Reading mutations in an antibody against a DUF6673 protein

Target, the DUF6673 domain-containing protein: MQINGVTLNFSFFDPDFEEGKKAYLKELEEISKLGDTGTEPDAIRQQCDTVKHLFDVTFGEGTGEKVCGTGHDHLLCLEAYEALLNEQIRQCERYRAVKERLGMKGTE

Starting antibody Fv, with heavy (HC) and light (LC) chains each numbered sequentially: VH: QVQLQESGAGLVKPSETLSLTCGVAGGSISLHFWSWIRQPPGKGLEWIGEIRSAENIKYNPSLKSRVTISVDTSKSQFSLKLSSVTAADTAVYYCARALFTVLGRVVALYWGQGTLVTVSS VL: DIQMTQSPSILSASVGDRVTITCRASQSIGNALAWYQQKPGKAPTLVIYDASKLHSGVPSRFSGTESGTEFTLTISSLQPDDFATYYCQQYYRLPRTFGQGTKLEIK

A model of the two together, with the target as the first chain:
Amino acid sequence: MQINGVTLNFSFFDPDFEEGKKAYLKELEEISKLGDTGTEPDAIRQQCDTVKHLFDVTFGEGTGEKVCGTGHDHLLCLEAYEALLNEQIRQCERYRAVKERLGMKGTE
Amino acid sequence: QVQLQESGAGLVKPSETLSLTCGVAGGSISLHFWSWIRQPPGKGLEWIGEIRSAENIKYNPSLKSRVTISVDTSKSQFSLKLSSVTAADTAVYYCARALFTVLGRVVALYWGQGTLVTVSS
Amino acid sequence: DIQMTQSPSILSASVGDRVTITCRASQSIGNALAWYQQKPGKAPTLVIYDASKLHSGVPSRFSGTESGTEFTLTISSLQPDDFATYYCQQYYRLPRTFGQGTKLEIK
């Protein structure tokens, strides 16, 4: 997939992506537990840094800056985050659908 | 420490639209997933739907012809609309912030206090 | 739809007792099961997710196990704060569905 011109190997059901998948899922669980920061500018910085960190642990150090830029552009970071989440969901739904069409039950 | 607050009219007439919003006190809505669940008085819980992004909203098929869930990130709010209500829609309505688990699974982590909506003439 | 069947509907117990509550799915759901606790007039709170993972801040006397399509919530030594209604919920497939609840009452 590509986000902001950056090519990303996001292949949730590929064994060669297993370590990236594990890091991604672990980081999403931590994100789900985040509390609030003090001021609105600090919350924007936290959210942007959080999104960049998600890309870094998933795809490798520096990926967050390549995708989201070096600053704290909230719109850019949120769009990148949304794109990544939607692709995970799309792959999971497609995988389930293909397995159902092929009769691959109980082997999941 | 996450605080969710449902708001909207507590009394709705039959055939009208139930409308609720969920506000996040002092927090951001942007990185989290959100659900609506309801509980008729003295009964069990029913999942209404969930929003994972503006482009990824899922509804209970039993309600999907009548239900709309939306998010407004600029206002830190998400909302529920349920049209053509009857007495069967009388329930406590909860919003919830979801834990995102393996394979995009969503489970309600933090729940609002709930708000009773009564459908009565 | 995946039906979730809880047993028992009502359980009477005393402080210090070990109690178990069972939830059975109508088909395989893997480990995609949560347990919620609800006190009268209050919202549910998450106890266990992914069948056996204890939510942060939940006492270690709570545990969850699975065997096939049968899931069990166990409280090893019942405390006064644990008297409540417990619901299981599957999140394997849409629609998400809840068990009908188990009311845990003081004997």

Every complex described here is a computed model, and every binding outcome is a prediction rather than a measurement.

Trial 1. What does HC R97H do at the base of CDR-H3?

Result: Predicted affinity falls sharply, and the starting design remains the baseline. Arginine hydrogen-bonds to the backbone of target S32 and L34, whereas the histidine variant cannot be placed reliably on the target. Histidine is shorter and has fewer hydrogen-bond donors, so it probably cannot bridge to that stretch of backbone.

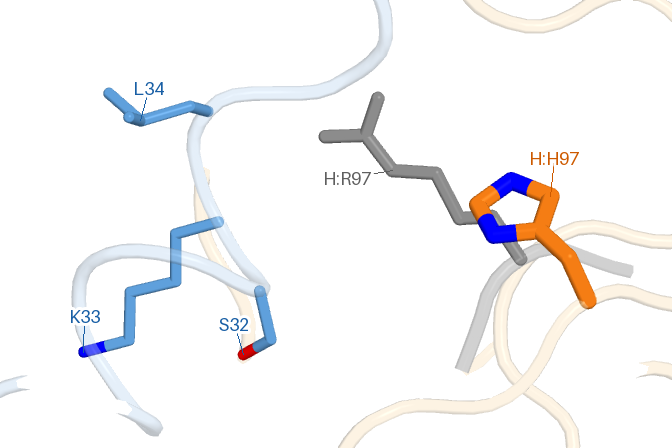
HC R97H beside target S32, K33 and L34, with the old side chain in gray, the new one in orange and target residues in blue. Here and below, any dashes link polar atoms that lie close in one sampled model; the text counts only contacts that most of the models share.

Trial 2. How does the design respond to HC F33L in CDR-H1?

Result: It is predicted to bind more weakly, so phenylalanine stays. The ring rests against target L85 in the baseline, but the variant's binding geometry is uncertain. Leucine is also hydrophobic, which suggests that the ring's size or flat shape matters here.

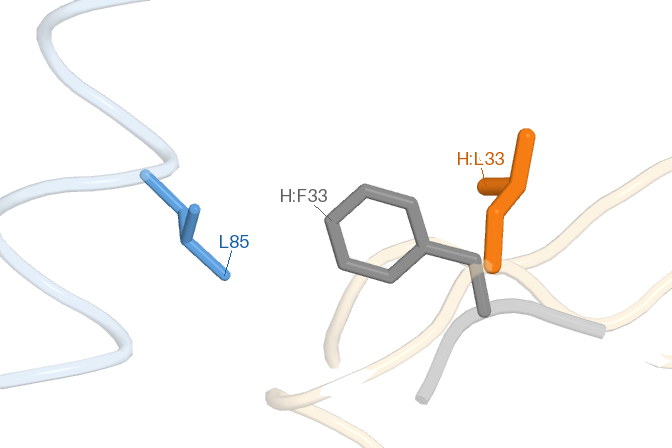
HC F33L near target L85, with the variant laid onto the earlier design's pose.

Trial 3. What happens when HC R52F puts an aromatic ring in place of a charge in CDR-H2?

Result: The mutation is predicted to boost binding greatly, and this variant becomes the baseline. Arginine lay against target I89 and formed a salt bridge with E93. Phenylalanine instead meets Y81, E82 and L85, earlier along the same target helix, while HC F33 picks up contact with target I89. Covering this largely nonpolar patch appears to be worth more than the salt bridge.

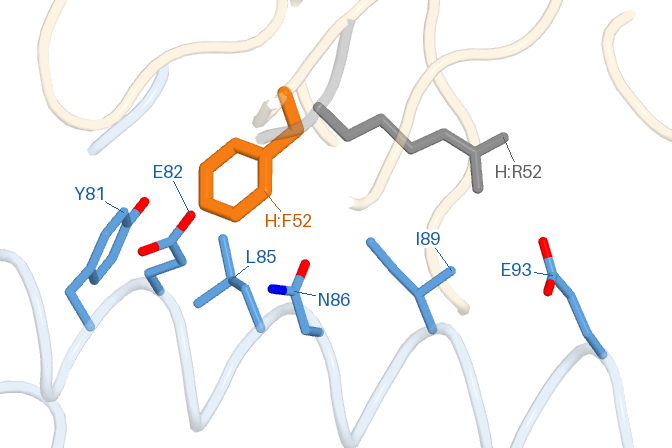
HC R52F with target Y81, E82, L85, I89 and E93.

Trial 4. What is the effect of HC L31T, a smaller, more polar side chain in CDR-H1?

Result: The variant scores far below the baseline and is set aside. Leucine nestles among target I31, Q47 and Y81, and its backbone hydrogen-bonds to that tyrosine. No dependable arrangement emerges with threonine, which is probably too short and too polar to fill the same space.

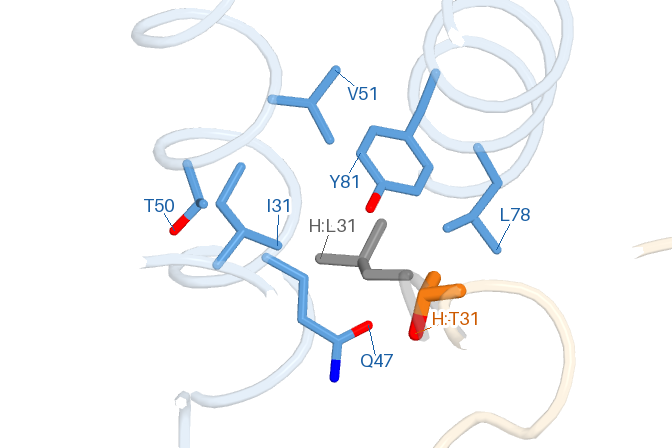
HC L31T among target I31, Q47, T50 and Y81.

Trial 5. Does it matter if HC L99V exchanges one branched hydrophobic residue for another in CDR-H3?

Result: Predicted affinity drops steeply, so leucine is kept. It reaches target E29 and K33, while the shorter valine touches S32. Elsewhere, HC F33 and HC N56 lose target I89, and HC S53 loses target E82. A new hydrogen bond from HC N56 to target N86 and a contact between LC Y92 and target R96 evidently do not compensate. Leucine's reach may help seat the neighboring loops.

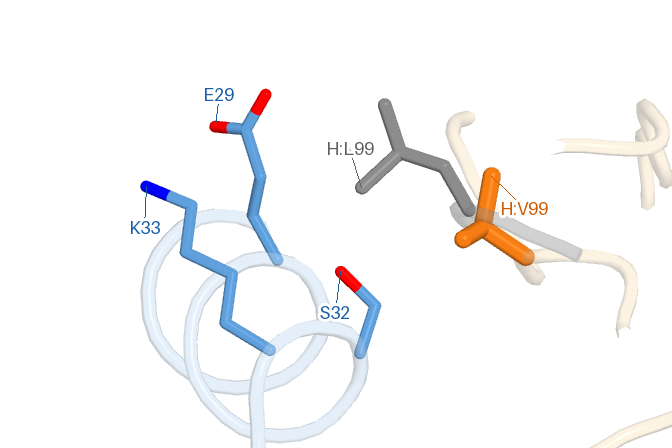
HC L99V beside target E29, S32 and K33.

Trial 6. How does HC H32N fare in CDR-H1?

Result: It is predicted to be very harmful and is not carried forward. Histidine lies against target S32, and the asparagine variant has no trustworthy placement. Both residues can form hydrogen bonds, so the missing feature may be the ring's broader packing surface.

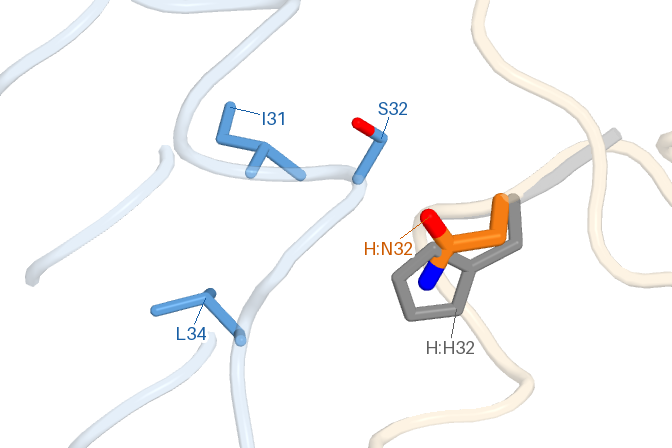
HC H32N near target I31, S32 and L34.

Trial 7. What follows when HC F52Y adds a hydroxyl to the ring in CDR-H2?

Result: The mutation is predicted to diminish binding, and phenylalanine remains. Tyrosine still touches target E82 and L85 but loses Y81. Contacts from HC S53 to target E82 and from HC N56 to target I89 also disappear, and HC E55 comes close to the similarly charged target E82. Accommodating the hydroxyl may nudge the loop out of its preferred position.

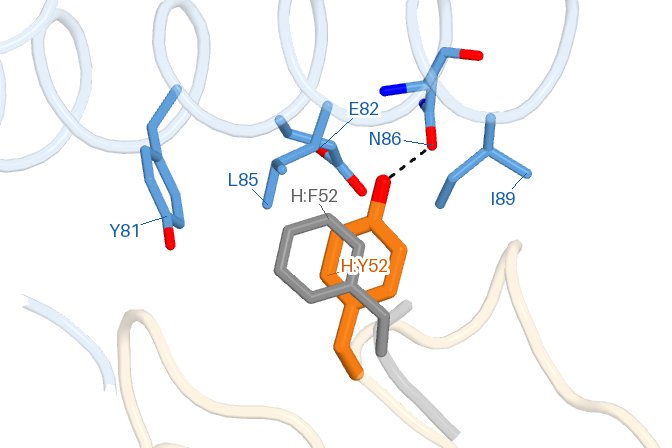
HC F52Y with target Y81, E82, L85, N86 and I89.

Trial 8. What does HC G26E change by adding an acidic side chain to CDR-H1?

Result: Predicted affinity is about the same, and the baseline stands. Glycine makes a backbone-to-backbone hydrogen bond with target D36, while glutamate finds no lasting partner. Among other shifts, LC Y49 gains a hydrogen bond to target K33 and HC H32 leaves target S32. The backbone bond seems either dispensable or offset elsewhere.

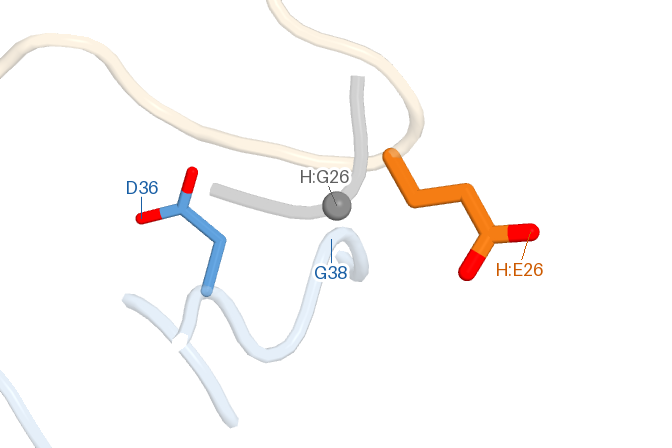
HC G26E near target D36 and G38.

Trial 9. How does LC R93S in CDR-L3 compare with the baseline?

Result: It is predicted to be harmless but no better, and is not adopted. Arginine forms a salt bridge with target E100 while sitting near the positive target R96, which serine only grazes. Removing an attraction and a repulsion together may roughly cancel out. Farther away, LC K53 gains a salt bridge with target E29 as HC L109 loses target K33.

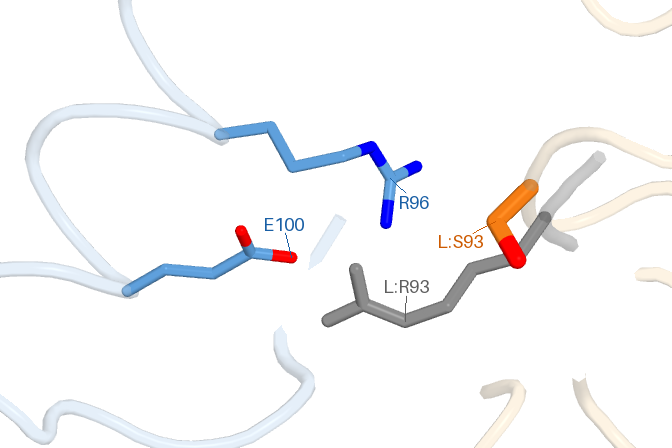
LC R93S beside target R96 and E100.

Trial 10. What comes of shortening a CDR-H3 side chain with HC L103V?

Result: The variant scores about level with the baseline, which is retained. Leucine touches target F12 and E108, both in loops, whereas valine touches C92 on a target helix. Leucine's particular contacts therefore seem to add little.

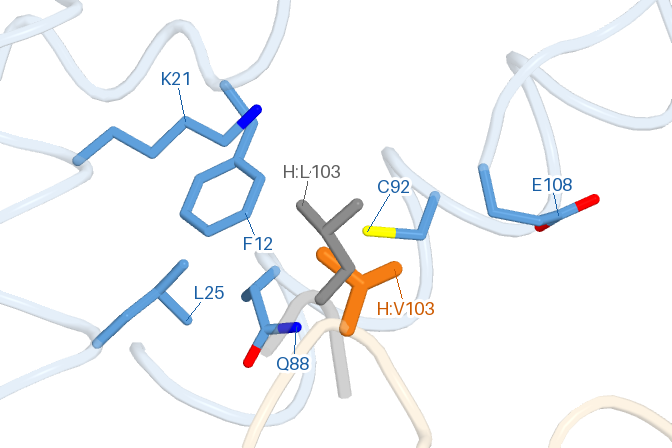
HC L103V with target residues including F12, C92 and E108.

Trial 11. What if HC R97P places proline at the base of CDR-H3?

Result: The design is predicted to bind far more weakly, so arginine stays. The modeled complex is too uncertain to read, but proline has no donor to replace arginine's hydrogen bonds to the backbone of target S32 and L34, and it may also bend the loop. Together with histidine, it points to a need for a long hydrogen-bond donor.

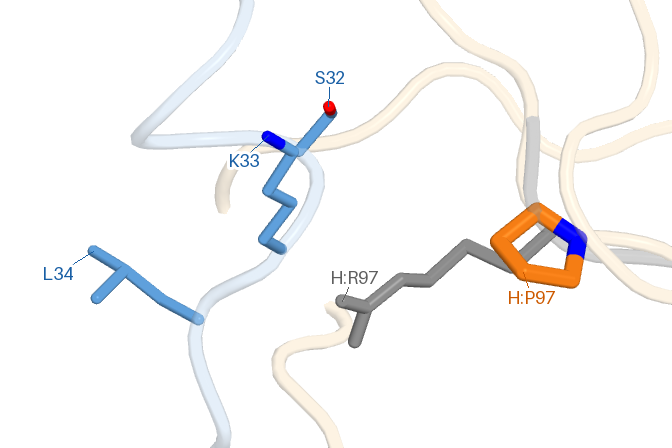
HC R97P beside target S32, K33 and L34.

Trial 12. How does a positive charge in CDR-H3, introduced by HC F100K, affect the design?

Result: Predicted affinity falls a long way, and the mutation is dropped. Phenylalanine sits against target L28 and Q88, with its backbone hydrogen-bonded to target S32. The lysine variant settles into no reliable position. A likely reason is the cost of burying an unpaired charge between target helices.

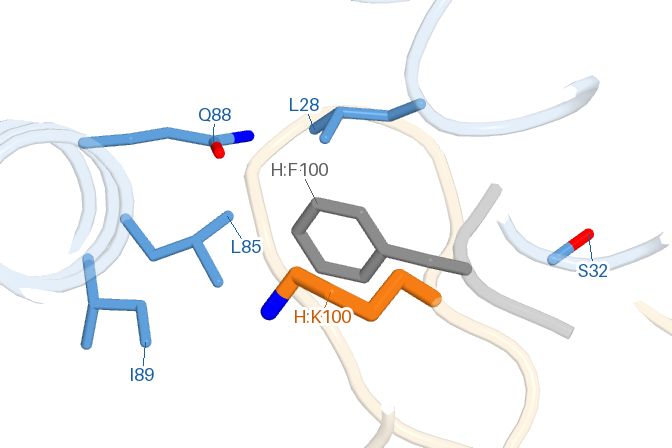
HC F100K among target L28, S32, L85, Q88 and I89.

Trial 13. What does HC N56I do by making CDR-H2 more hydrophobic?

Result: Predicted binding is essentially unchanged, and asparagine is kept. Asparagine touches target I89, while isoleucine spreads over E82, L85 and N86. HC E55 also meets target E82, but HC F33 loses target I89 and LC Y92 loses its hydrogen bond to the backbone of target G106. The local gains may be balanced by these losses.

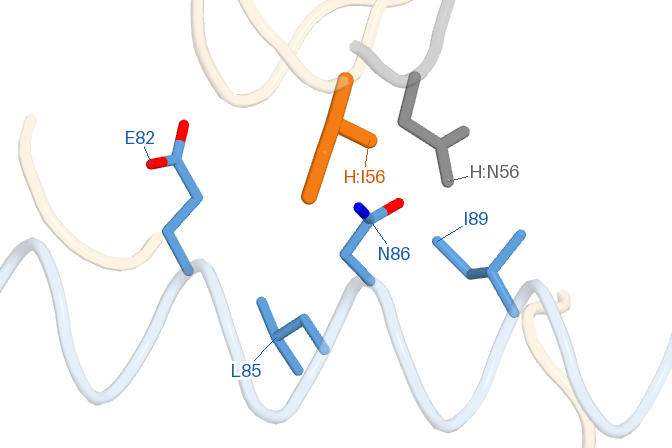
HC N56I with target E82, L85, N86 and I89.

Trial 14. What happens when HC L103S puts a small polar residue in CDR-H3?

Result: Predicted affinity rises, and the mutation joins HC R52F in the baseline. Leucine touched target F12 and E108, yet serine has no consistent target contact, so the contacts do not explain the gain. Since valine made no difference, one possibility is that this position is better off polar and facing water.

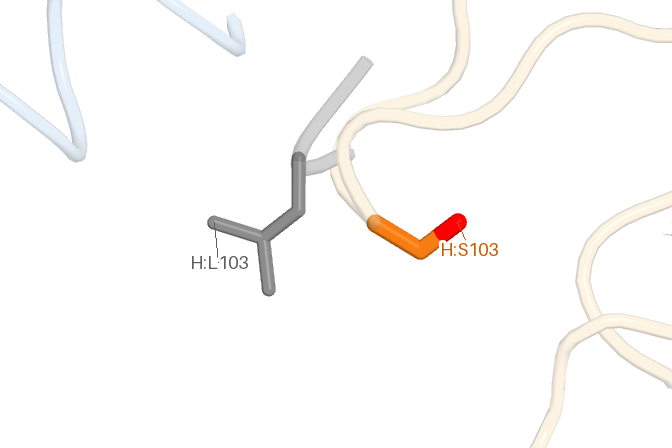
HC L103S with the old binder laid onto the new pose and no target residue close enough to be drawn.

Trial 15. How does CDR-H1 respond to the larger side chain of HC L31Y?

Result: The mutation is predicted to diminish binding severely, so leucine remains. Leucine fits among target I31, Q47 and Y81, but the tyrosine variant yields no credible placement. With both threonine and tyrosine disfavored, this pocket appears to need a nonpolar side chain of intermediate size.

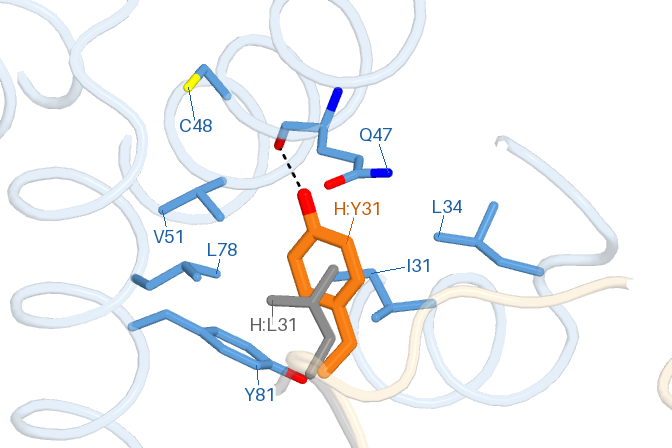
HC L31Y among target I31, Q47, V51, L78 and Y81.

Trial 16. What is the effect of an acid in CDR-H2, from HC F52E?

Result: The variant scores below the baseline and is discarded. The ring's contacts with target Y81, E82 and L85 vanish, and glutamate ends up near the negative target E93. HC F33 also moves from target I89 to L85. Lost packing and charge repulsion probably both contribute, consistent with phenylalanine outranking the more polar arginine and tyrosine here.

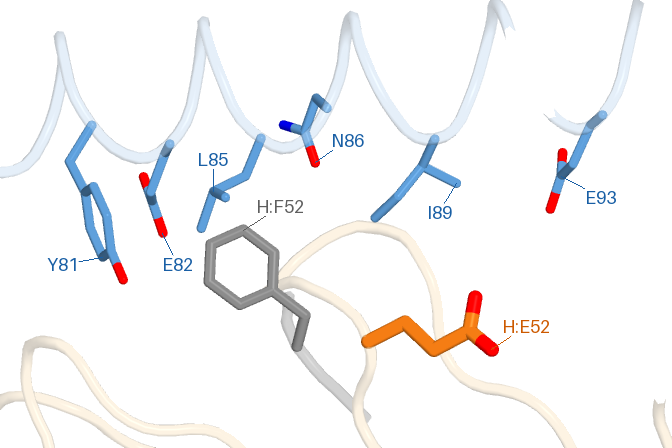
HC F52E with target Y81, E82, L85 and E93.

Trial 17. What follows when HC F100L trades a CDR-H3 ring for a branched chain?

Result: The variant is predicted to bind more tightly and becomes the baseline. Phenylalanine lay against target L25 and L28, with a backbone hydrogen bond to S32. The antibody now shifts, and leucine meets target L28, L85, Q88 and I89. HC L99 gains target L28 and E29, and HC L31 trades target I31 for T50, while HC K58 loses its salt bridge with target E93. Leucine may fit between the helices better than the ring while keeping the nonpolar character that lysine lacks.

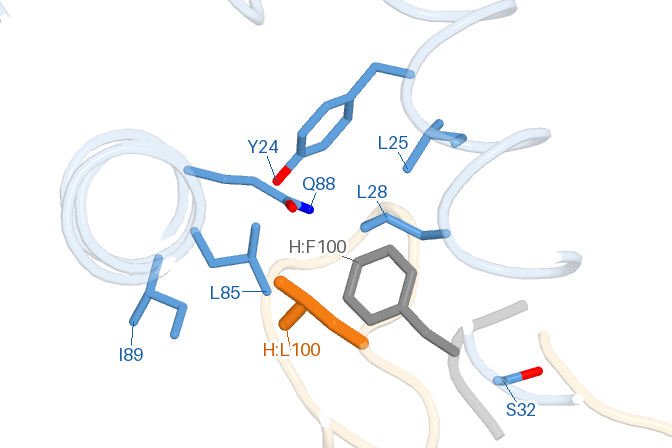
HC F100L among target L25, L28, S32, L85, Q88 and I89.

Trial 18. What does HC G27K do by adding a long basic side chain to CDR-H1?

Result: Predicted affinity holds roughly steady, and the baseline is unchanged. Glycine only brushes target D36, whereas lysine lies along G35 and D36, and HC L31 regains target I31. Added contact with this target loop seems to bring little net benefit.

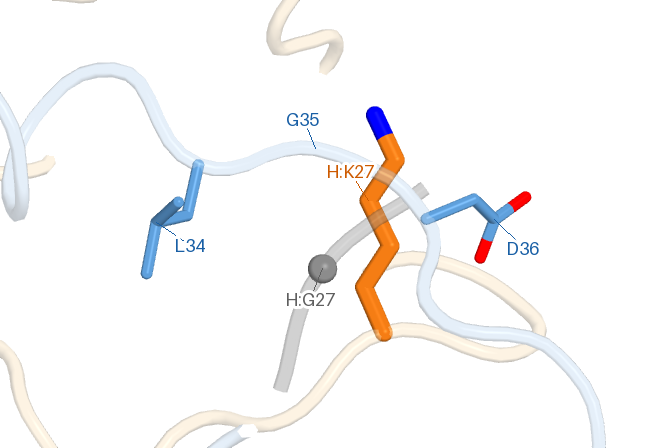
HC G27K beside target L34, G35 and D36.

The best design in the series carries HC R52F+F100L+L103S. It is predicted to bind much more tightly than the starting antibody, and its interface is modeled with confidence.

Its sequence is: VH: QVQLQESGAGLVKPSETLSLTCGVAGGSISLHFWSWIRQPPGKGLEWIGEIFSAENIKYNPSLKSRVTISVDTSKSQFSLKLSSVTAADTAVYYCARALLTVSGRVVALYWGQGTLVTVSS VL: DIQMTQSPSILSASVGDRVTITCRASQSIGNALAWYQQKPGKAPTLVIYDASKLHSGVPSRFSGTESGTEFTLTISSLQPDDFATYYCQQYYRLPRTFGQGTKLEIK

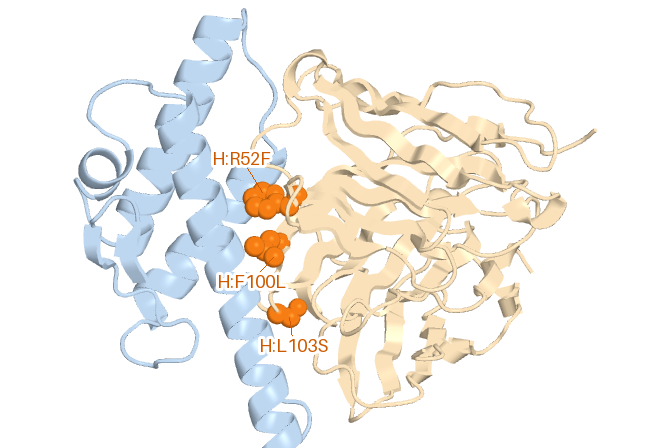
The whole final complex, with the target in pale blue, the binder in pale orange and the side chains that differ from the start as orange spheres.

Against this target, the predictions favor nonpolar side chains of well-matched size on the helical surface. They prefer phenylalanine at HC 52, against target Y81, E82 and L85, and leucine at HC 100, between target L28 and the helix bearing L85, Q88 and I89. Leucine is also preferred at HC 31, beside target Q47, T50 and Y81, and at HC 99, against target L28 and E29. The rings of HC H32 and HC F33 are worth keeping, as is HC R97 with its hydrogen bonds to the backbone of target S32 and L34.

A small polar residue is favored at HC 103, even without a steady contact, while HC 26, HC 27, HC 56 and LC 93 tolerate the replacements tried without benefit. The predictions argue against a charge or an added hydroxyl at HC 52, lysine at HC 100, a smaller polar or bulky aromatic residue at HC 31, and shorter side chains at HC 97 or HC 99.